Q: What surface does the binder cover?

A: The binder, an antibody Fv, covers a glutamate-rich patch of helices, strands and loops on a DUF4258 domain-containing protein from Entotheonella. Every structure here, and every gain or loss, is a computed estimate rather than a measurement.

Q: Here are the sequences, numbered sequentially along each chain.

Target: MQWPDWWEWELEISPHVEKRMGDRDFTEIDLRTMLENADAYRTDVVEGRWLIETQHRRNRWHVIVEPDPVESLLVVITAYPVDR

Starting Fv: VH: DVQLQESGPSLVKPSQTLSLTCSVTGDSVTSSYWSWIRKFPGNRLEYMGYVSKLGSTYYNPSLKSRISITRDTSKNQYYLDLNSVTTEDTATYYCANRPRGYWGQGTLVTVSA VL: DIVLTQSPATLSVTPGNSVSLSCRASQSVSSNLHWYQQKSHESPRLLIKAASKLMSGIPSRFSGSGSGTDFTLSINSVETEDFGMYFCQQFYLRPVTFGGGTKLEIK

Structure prediction before any mutation:
């Protein structure tokens, strides 16, 4: 799998994801593991965002990211399990 | 190029609040991510936290009950408030642009009775 | 917190010789590691971004390598202006942490 250049950029955690981690829905380590184990990516319905397909706790998960090319940061917008 | 300059008192008494200002030129404080970092005697560096371009904050858990980072977009400044200081908070304090790695010159703050 | 251990604490070198500075992380940080130089009475200066990416304006005698837990900053043919402190910094997991530094001094 060939990732875009922004895949290696420093992460920025959105306020929504900060709240999810504060609520203990997942940890920052879980988020890192989800990104590192990702098996596919595609454009999201929202322009400028990308959908990352991965797994967490034996479930399929999507992580939505938005590259910020001006700051060279990869913003994690949200993460959620996918119904199977 | 972005330039950052720390200002504030050089001496603070224990139990008081340490308050510092970072003045930013060459970029808007709302266009990037702005950090506070401190260097203790003996060269140990500690990342204190940052304010994002949208105004949200991240604080190092070691400081989160004592630290506040805020900004004033009209003055193009951002601020550090560190409550209830002790002599262990004596350090050189730097403001920094998080993504580009530009740092201010630093300001020494001594906490002493 | 991810601990970064730099070695050696002090490195004495004669100008013209080459050196390598080590930074070891307590767990993998992938390539999310920066190298800074700080000379006496100056602010830190970013030398190497993301383990190996040389910053604009930094002399090509500086290079960085490694990933995971073991990282190296190399200075080929040290010049007198290179003496000072060198710090590694990880940004893989928050809080961001720094190494204890290596002092590069004239032998």
């Amino acid at each position: 799998m060939q990732w875009p250049d922004w895949w290696e950029w420093e992460l920025e955690i959105s306020p929504h994801v900060e709240k999810r981690m504060g609520d203990r829905d997942f940890t920052e380590i879980d988020l890192r593991t989800m990104l590192e184990n990702a098996d596919a990516y595609r454009t999201d319905v929202v322009e400028g965002r990308w959908l990352i397909e991965t797994q967490h706790r034996r479930n399929r998960w999507h992580v939505i990211v938005e590259p910020d090319p001006v700051e060279s940061l990869l913003v994690v917008i949200t993460a959620y399990p996918v119904d199977r | 190029d972005v330039q950052l300059q720390e200002s504030g008192p050089s001496l603070v008494k224990p139990s008081q609040t340490l308050s510092l200002t970072c003045s930013v030129t060459g970029d808007s404080v709302t266009s990037s991510y702005w950090s506070w970092i401190r260097k203790f005697p003996g060269n140990r560096l500690e990342y204190m936290g940052y304010v994002s371009k949208l105004g949200s904050t991240y604080y190092n858990p070691s400081l989160k009950s004592r630290i506040s980072i805020t900004r004033d977009t009209s003055k193009n400044q951002y601020y550090l408030d560190l409550n209830s200081v002790t002599t262990e908070d004596t350090a050189t304090y730097y403001c920094a642009n998080r993504p580009r790695g530009y740092w201010g010159q630093g300001t020494l703050v001594t906490v002493s009775a | 917190d991810i601990v970064l251990t730099q070695s050696p604490a002090t490195l004495s070198v004669t100008p013209g010789n080459s050196v390598s500075l080590s930074c070891r992380a307590s767990q993998s940080v992938s390539s999310n590691l920066h190298w800074y130089q700080q000379k006496s009475h100056e602010s830190p200066r970013l030398l190497i971004k993301a383990a190996s990416k040389l910053m604009s304006g930094i002399p090509s005698r500086f290079s960085g390598s490694g990933s995971g837990t073991d990282f190296t900053l190399s200075i080929n043919s040290v010049e007198t202006e290179d003496f000072g402190m060198y710090f590694c910094q990880q940004f893989y997991l928050r809080p961001v942490t720094f190494g204890g530094g290596t002092k590069l001094e004239i032998k």

With this as the baseline, what do heavy Y33V and light L93W do?

A: They are expected to hurt badly. Heavy Tyr33 rests against the target's Glu12, Glu71 and Leu73, and light Leu93 against its Glu28 and Ile29. The variant has no reliable pose, so neither edit can be singled out.

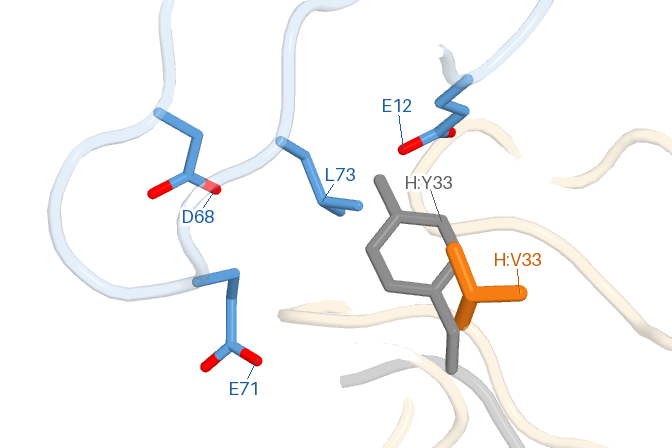
Heavy Y33V near target Glu12, Glu71 and Leu73, with the old side chain gray, the new orange and the target blue. In every panel, a dashed line is a polar contact in that particular model; a bond that most other predictions lack is treated as absent in the text.

Q: And heavy Y33L with light M55E?

A: This pair is expected to help, and becomes the baseline. Heavy Leu33 keeps only the contact with target Leu73, a natural hydrophobic match. Heavy Ser52 replaces heavy Tyr50 in hydrogen bonding to target Glu12, while heavy Arg98 loses a bond to the target backbone. Light 55 has no consistent contact before or after, so its share is unclear.

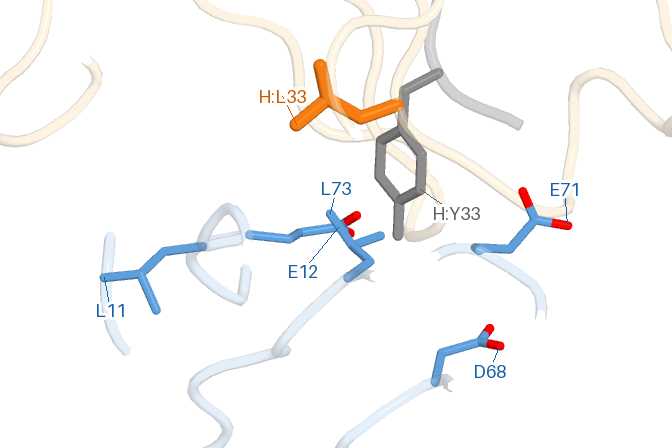
Heavy Y33L beside target Glu12, Glu71 and Leu73.

Q: What about heavy L33K and R100N with light R94M?

A: Expect them to hurt greatly. Heavy Lys33 trades target Leu73 for a salt bridge to Glu10. Heavy Asn100 makes hydrogen bonds but loses the bridge to target Glu71, and light Met94 loses those to Glu18 and Glu28. One new charge pair probably cannot repay these losses.

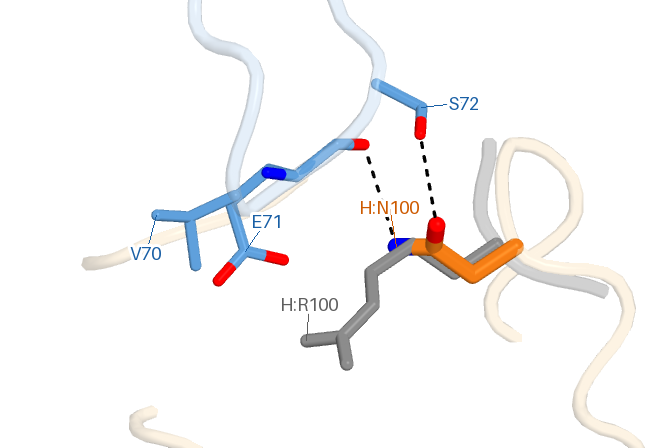
Heavy R100N with target Val70, Glu71 and Ser72.

Q: Heavy Y50V with light F91M?

A: They are expected to hurt severely, leaving the pose uncertain. Heavy Tyr50 only grazes target Glu18, whereas light Phe91 lies against Glu10 and bonds to Arg32 through its backbone. Either ring may help support the loops.

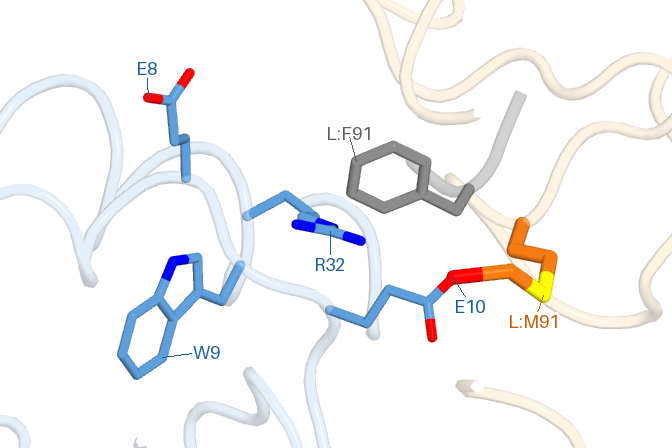
Light F91M near target Glu10 and Arg32.

Q: How do light A50Y, K53N and Y92W fare?

A: The trio is expected to hurt. Light Tyr50 leaves target Glu8 for Trp9 and new backbone bonds, but Asn53 drops the Glu8 salt bridge and Trp92 lacks the hydroxyl that bonded to target Glu36. Two heavy-chain bonds to target Glu12 also go, plausibly adding to the cost.

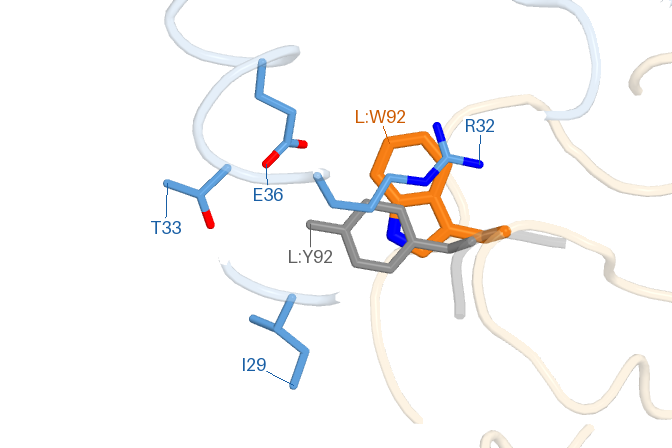
Light Y92W beside target Arg32 and Glu36.

Q: Heavy L54M and light L93P?

A: These are expected to hurt a great deal, and no dependable pose emerges. Heavy Leu54 covers target Ser14 and Pro15, and light Leu93 covers Glu28 and Ile29. Proline restricts the backbone and might distort the light loop.

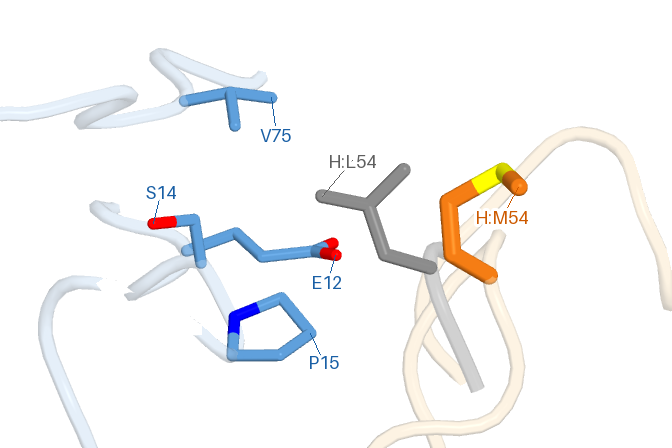
Heavy L54M, overlaid on the earlier pose, near target Glu12, Ser14 and Pro15.

Q: What happens with heavy R100Q plus light K53S and L93V?

A: The variant is expected to hurt substantially. Light Val93 keeps leucine's contacts and adds target Arg32. Heavy Gln100 still touches target Glu71 but has no charge to pair with it, and light Ser53 lets go of Glu8. The two lost salt bridges are the likeliest cause.

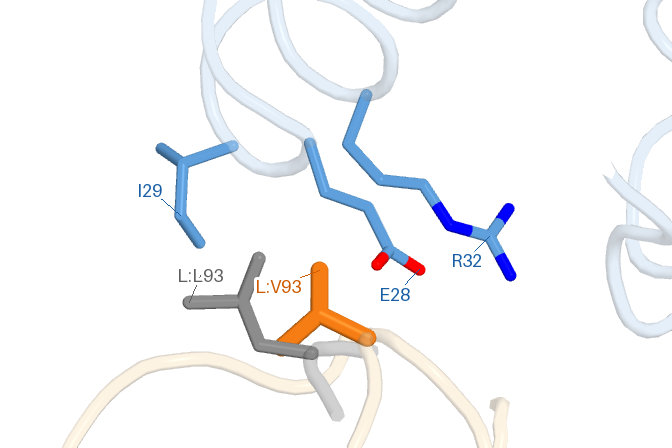
Light L93V against target Glu28, Ile29 and Arg32.

Q: Light S30N with Y92W?

A: That is expected to hurt. Light Ser30 only brushes target Glu36, and Asn30 holds nothing steadily. Trp92 still lies on target Arg32 and Glu36 but loses the Glu36 hydrogen bond, which may explain the decline.

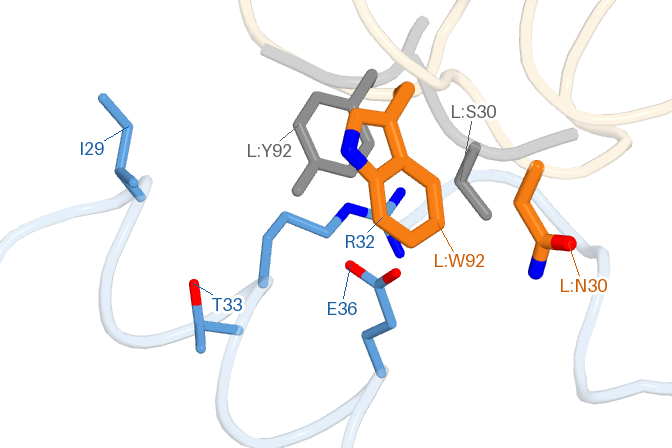
Light Y92W and S30N near target Arg32 and Glu36.

Q: Heavy S31R with light S30D?

A: Together they are expected to hurt. Both serines make only marginal contact. Heavy Arg31 gains salt bridges to target Asp68 and Glu71, but light Asp30 puts a negative charge against Glu36, and that repulsion may outweigh the gain.

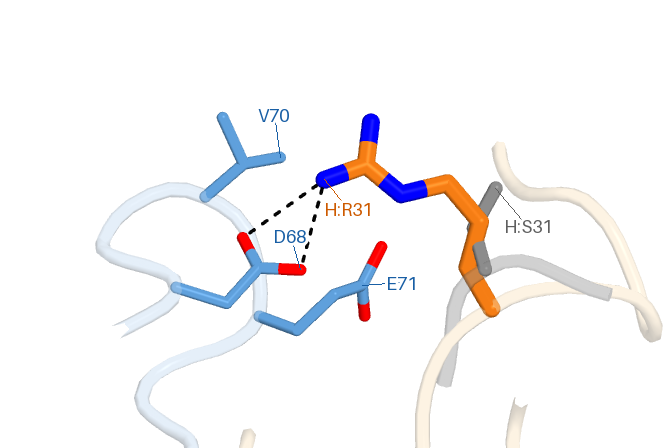
Heavy S31R beside target Asp68 and Glu71.

Q: And heavy R100Q combined with light S30D and Y92W?

A: This is expected to hurt sharply, with no trustworthy pose. Judging from earlier variants, it may forfeit the bridge to target Glu71 while swapping a hydrogen bond to Glu36 for repulsion.

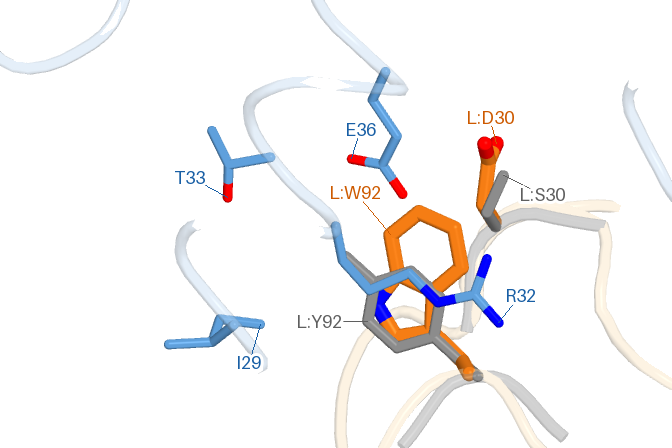
Light Y92W and S30D, overlaid on the earlier pose, near target Arg32 and Glu36.

Q: What of heavy D27N and light R94K?

A: They are expected to hurt considerably. Heavy Asn27 turns a like-charge encounter with target Glu71 into a hydrogen bond. Yet light Lys94 keeps only the bridge to target Glu28, losing the Glu18 bridge, the packing and a backbone bond. Arginine's broad charged group seems better suited to spanning two glutamates.

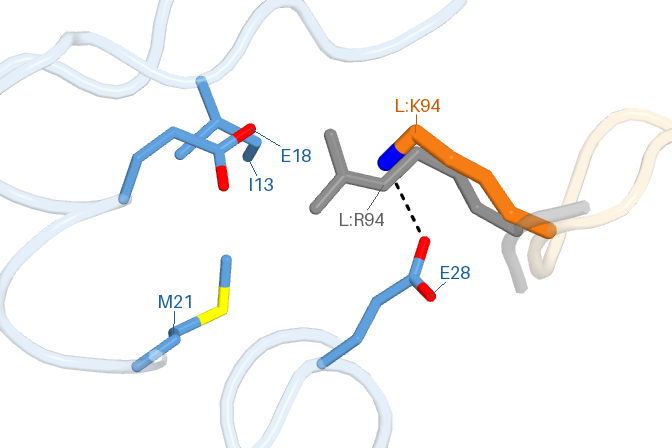
Light R94K with target Glu18 and Glu28.

Q: Heavy S52Y and R98I?

A: The pair is expected to hurt heavily, and the pose becomes unreliable. Heavy Ser52 bonds to target Glu12, where tyrosine may not fit. Isoleucine cannot keep heavy Arg98's bridge to target Glu10, though its share of the loss is unknown.

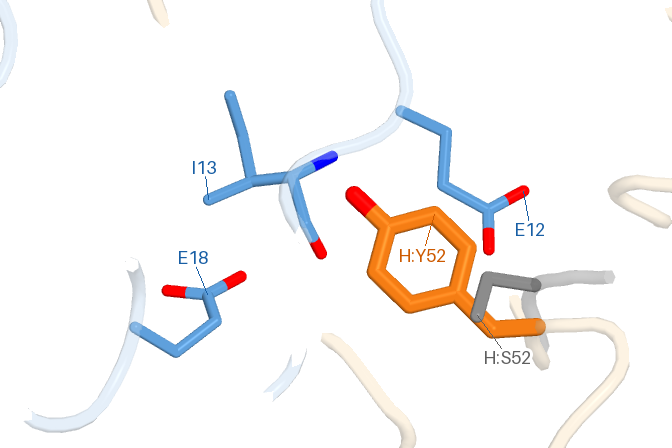
Heavy S52Y, overlaid on the earlier pose, near target Glu12 and Ile13.

Q: Heavy S32W with light K53H?

A: Expect this to hurt markedly. Heavy Trp32 still touches target Glu71 but bonds through its backbone instead of a side chain, and heavy Arg100 loses its bridge there, perhaps through crowding. Light His53, usually uncharged, gives up the bridge to target Glu8.

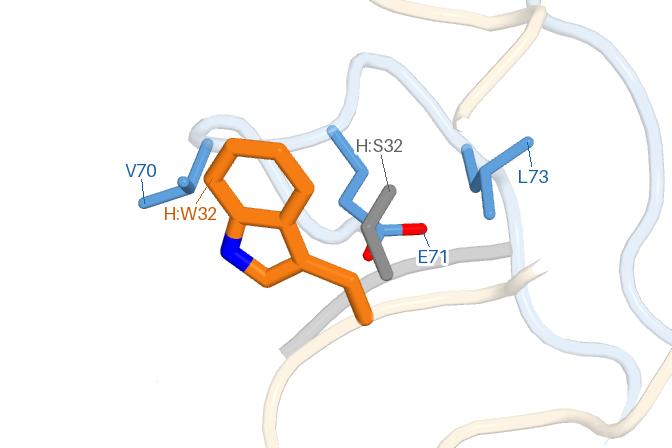
Heavy S32W beside target Val70, Glu71 and Leu73.

Q: What about heavy R98L with light S31T and N32R?

A: These are expected to help, and form the new baseline. Light 31 and 32 go from glancing contacts to close ones: Thr31 bonds to target Glu8, while Arg32 packs against Glu8, bonds to Trp7's backbone and bridges to Glu36. Light Ser30 takes over light Tyr92's bond to Glu36. This network apparently outweighs both the nearby positive charge of the target's own Arg32 and heavy Leu98's loss of the Glu10 bridge.

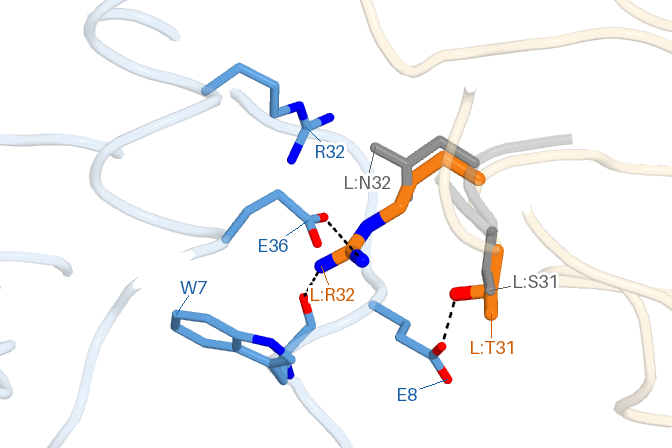
Light N32R and S31T with target Trp7, Glu8, Arg32 and Glu36.

Q: Heavy S32H with light T31H and K53Y?

A: They are expected to hurt a lot. Heavy His32 still bonds to target Glu71, but heavy Ser52 comes away from Glu12. Light His31 and Tyr53 scarcely reach target Glu8, and losing both its hydrogen bond and its salt bridge is probably costly.

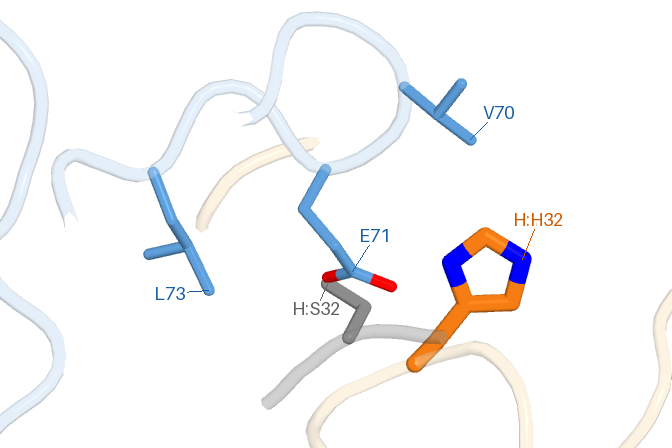
Heavy S32H near target Val70, Glu71 and Leu73.

Q: Heavy R100E with light Y92G and R94M?

A: This variant is expected to hurt badly, and has no settled pose. It removes the arginines pairing with target Glu71, Glu18 and Glu28, along with the ring covering target Arg32 and Glu36. Heavy Glu100 would probably repel Glu71 too.

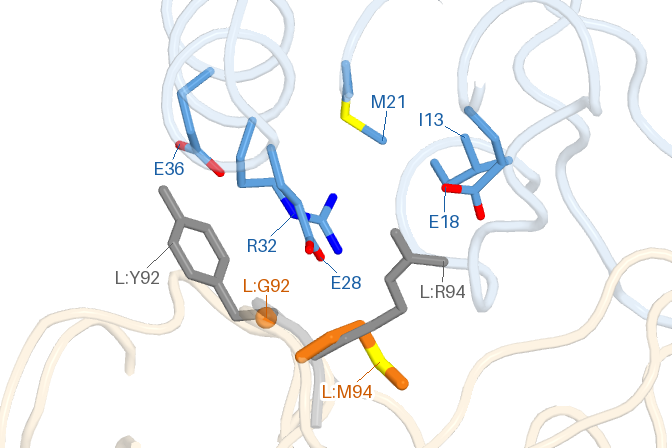
Light R94M and Y92G, overlaid on the earlier pose, near target Glu18, Glu28, Arg32 and Glu36.

Q: And heavy Y50D with P99E?

A: These are expected to hurt severely, again without a credible pose. Heavy Tyr50 skims target Glu18, and heavy Pro99 sits against Glu10 and Leu73. Two added acids likely clash with those glutamates.

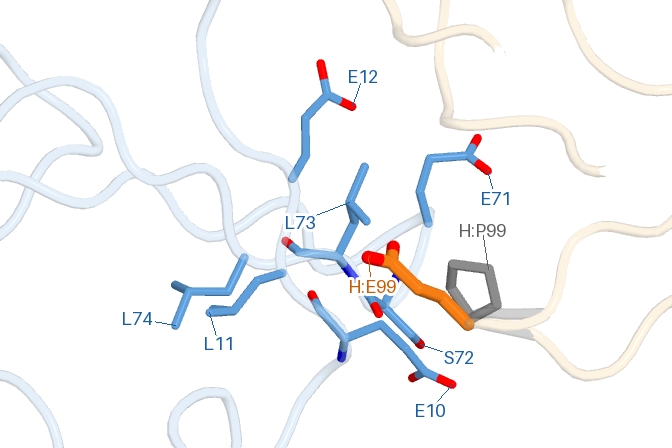
Heavy P99E, overlaid on the earlier pose, near target Glu10, Glu12 and Leu73.

Q: Which design is best overall?

A: The one carrying heavy Y33L and R98L with light S31T, N32R and M55E. It is predicted to be far better than the start, with a confidently modelled interface.

Final Fv: VH: DVQLQESGPSLVKPSQTLSLTCSVTGDSVTSSLWSWIRKFPGNRLEYMGYVSKLGSTYYNPSLKSRISITRDTSKNQYYLDLNSVTTEDTATYYCANLPRGYWGQGTLVTVSA VL: DIVLTQSPATLSVTPGNSVSLSCRASQSVSTRLHWYQQKSHESPRLLIKAASKLESGIPSRFSGSGSGTDFTLSINSVETEDFGMYFCQQFYLRPVTFGGGTKLEIK

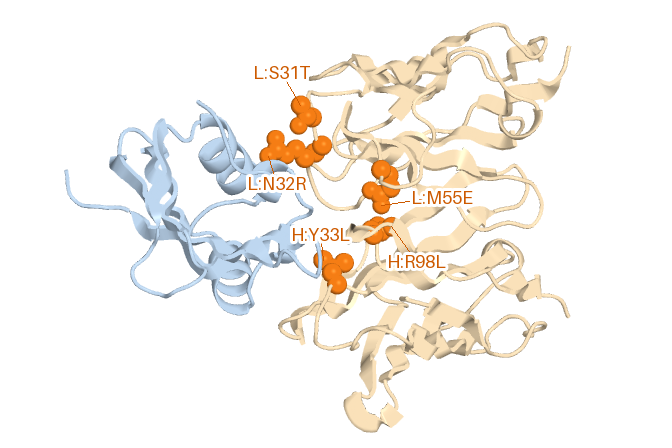
The final complex, target pale blue and binder pale orange, with side chains that differ from the start as orange spheres.

Q: What does this target want from a binder?

A: Edits always come in groups, so single-position lessons are inferences. The predictions favor positive side chains facing the target's acids: heavy Arg100 at Glu71, heavy Lys53 at Asp68, light Lys53 at Glu8, light Arg32 at Glu36, and light Arg94 across Glu18 and Glu28. Small hydroxyl side chains add hydrogen bonds: heavy Ser32 to Glu71, heavy Ser52 to Glu12, light Ser30 to Glu36 and light Thr31 to Glu8.

They also favor nonpolar packing, with heavy Leu33 and Pro99 on target Leu73, heavy Leu54 on Pro15 and light Leu93 on Ile29, plus the rings of light Phe91 and Tyr92 on Glu10 and Arg32. They disfavor new acids beside the target's glutamates, bulky rings at heavy 32 or 52, and replacing heavy Arg100, light Lys53 or light Arg94, even when the last becomes lysine.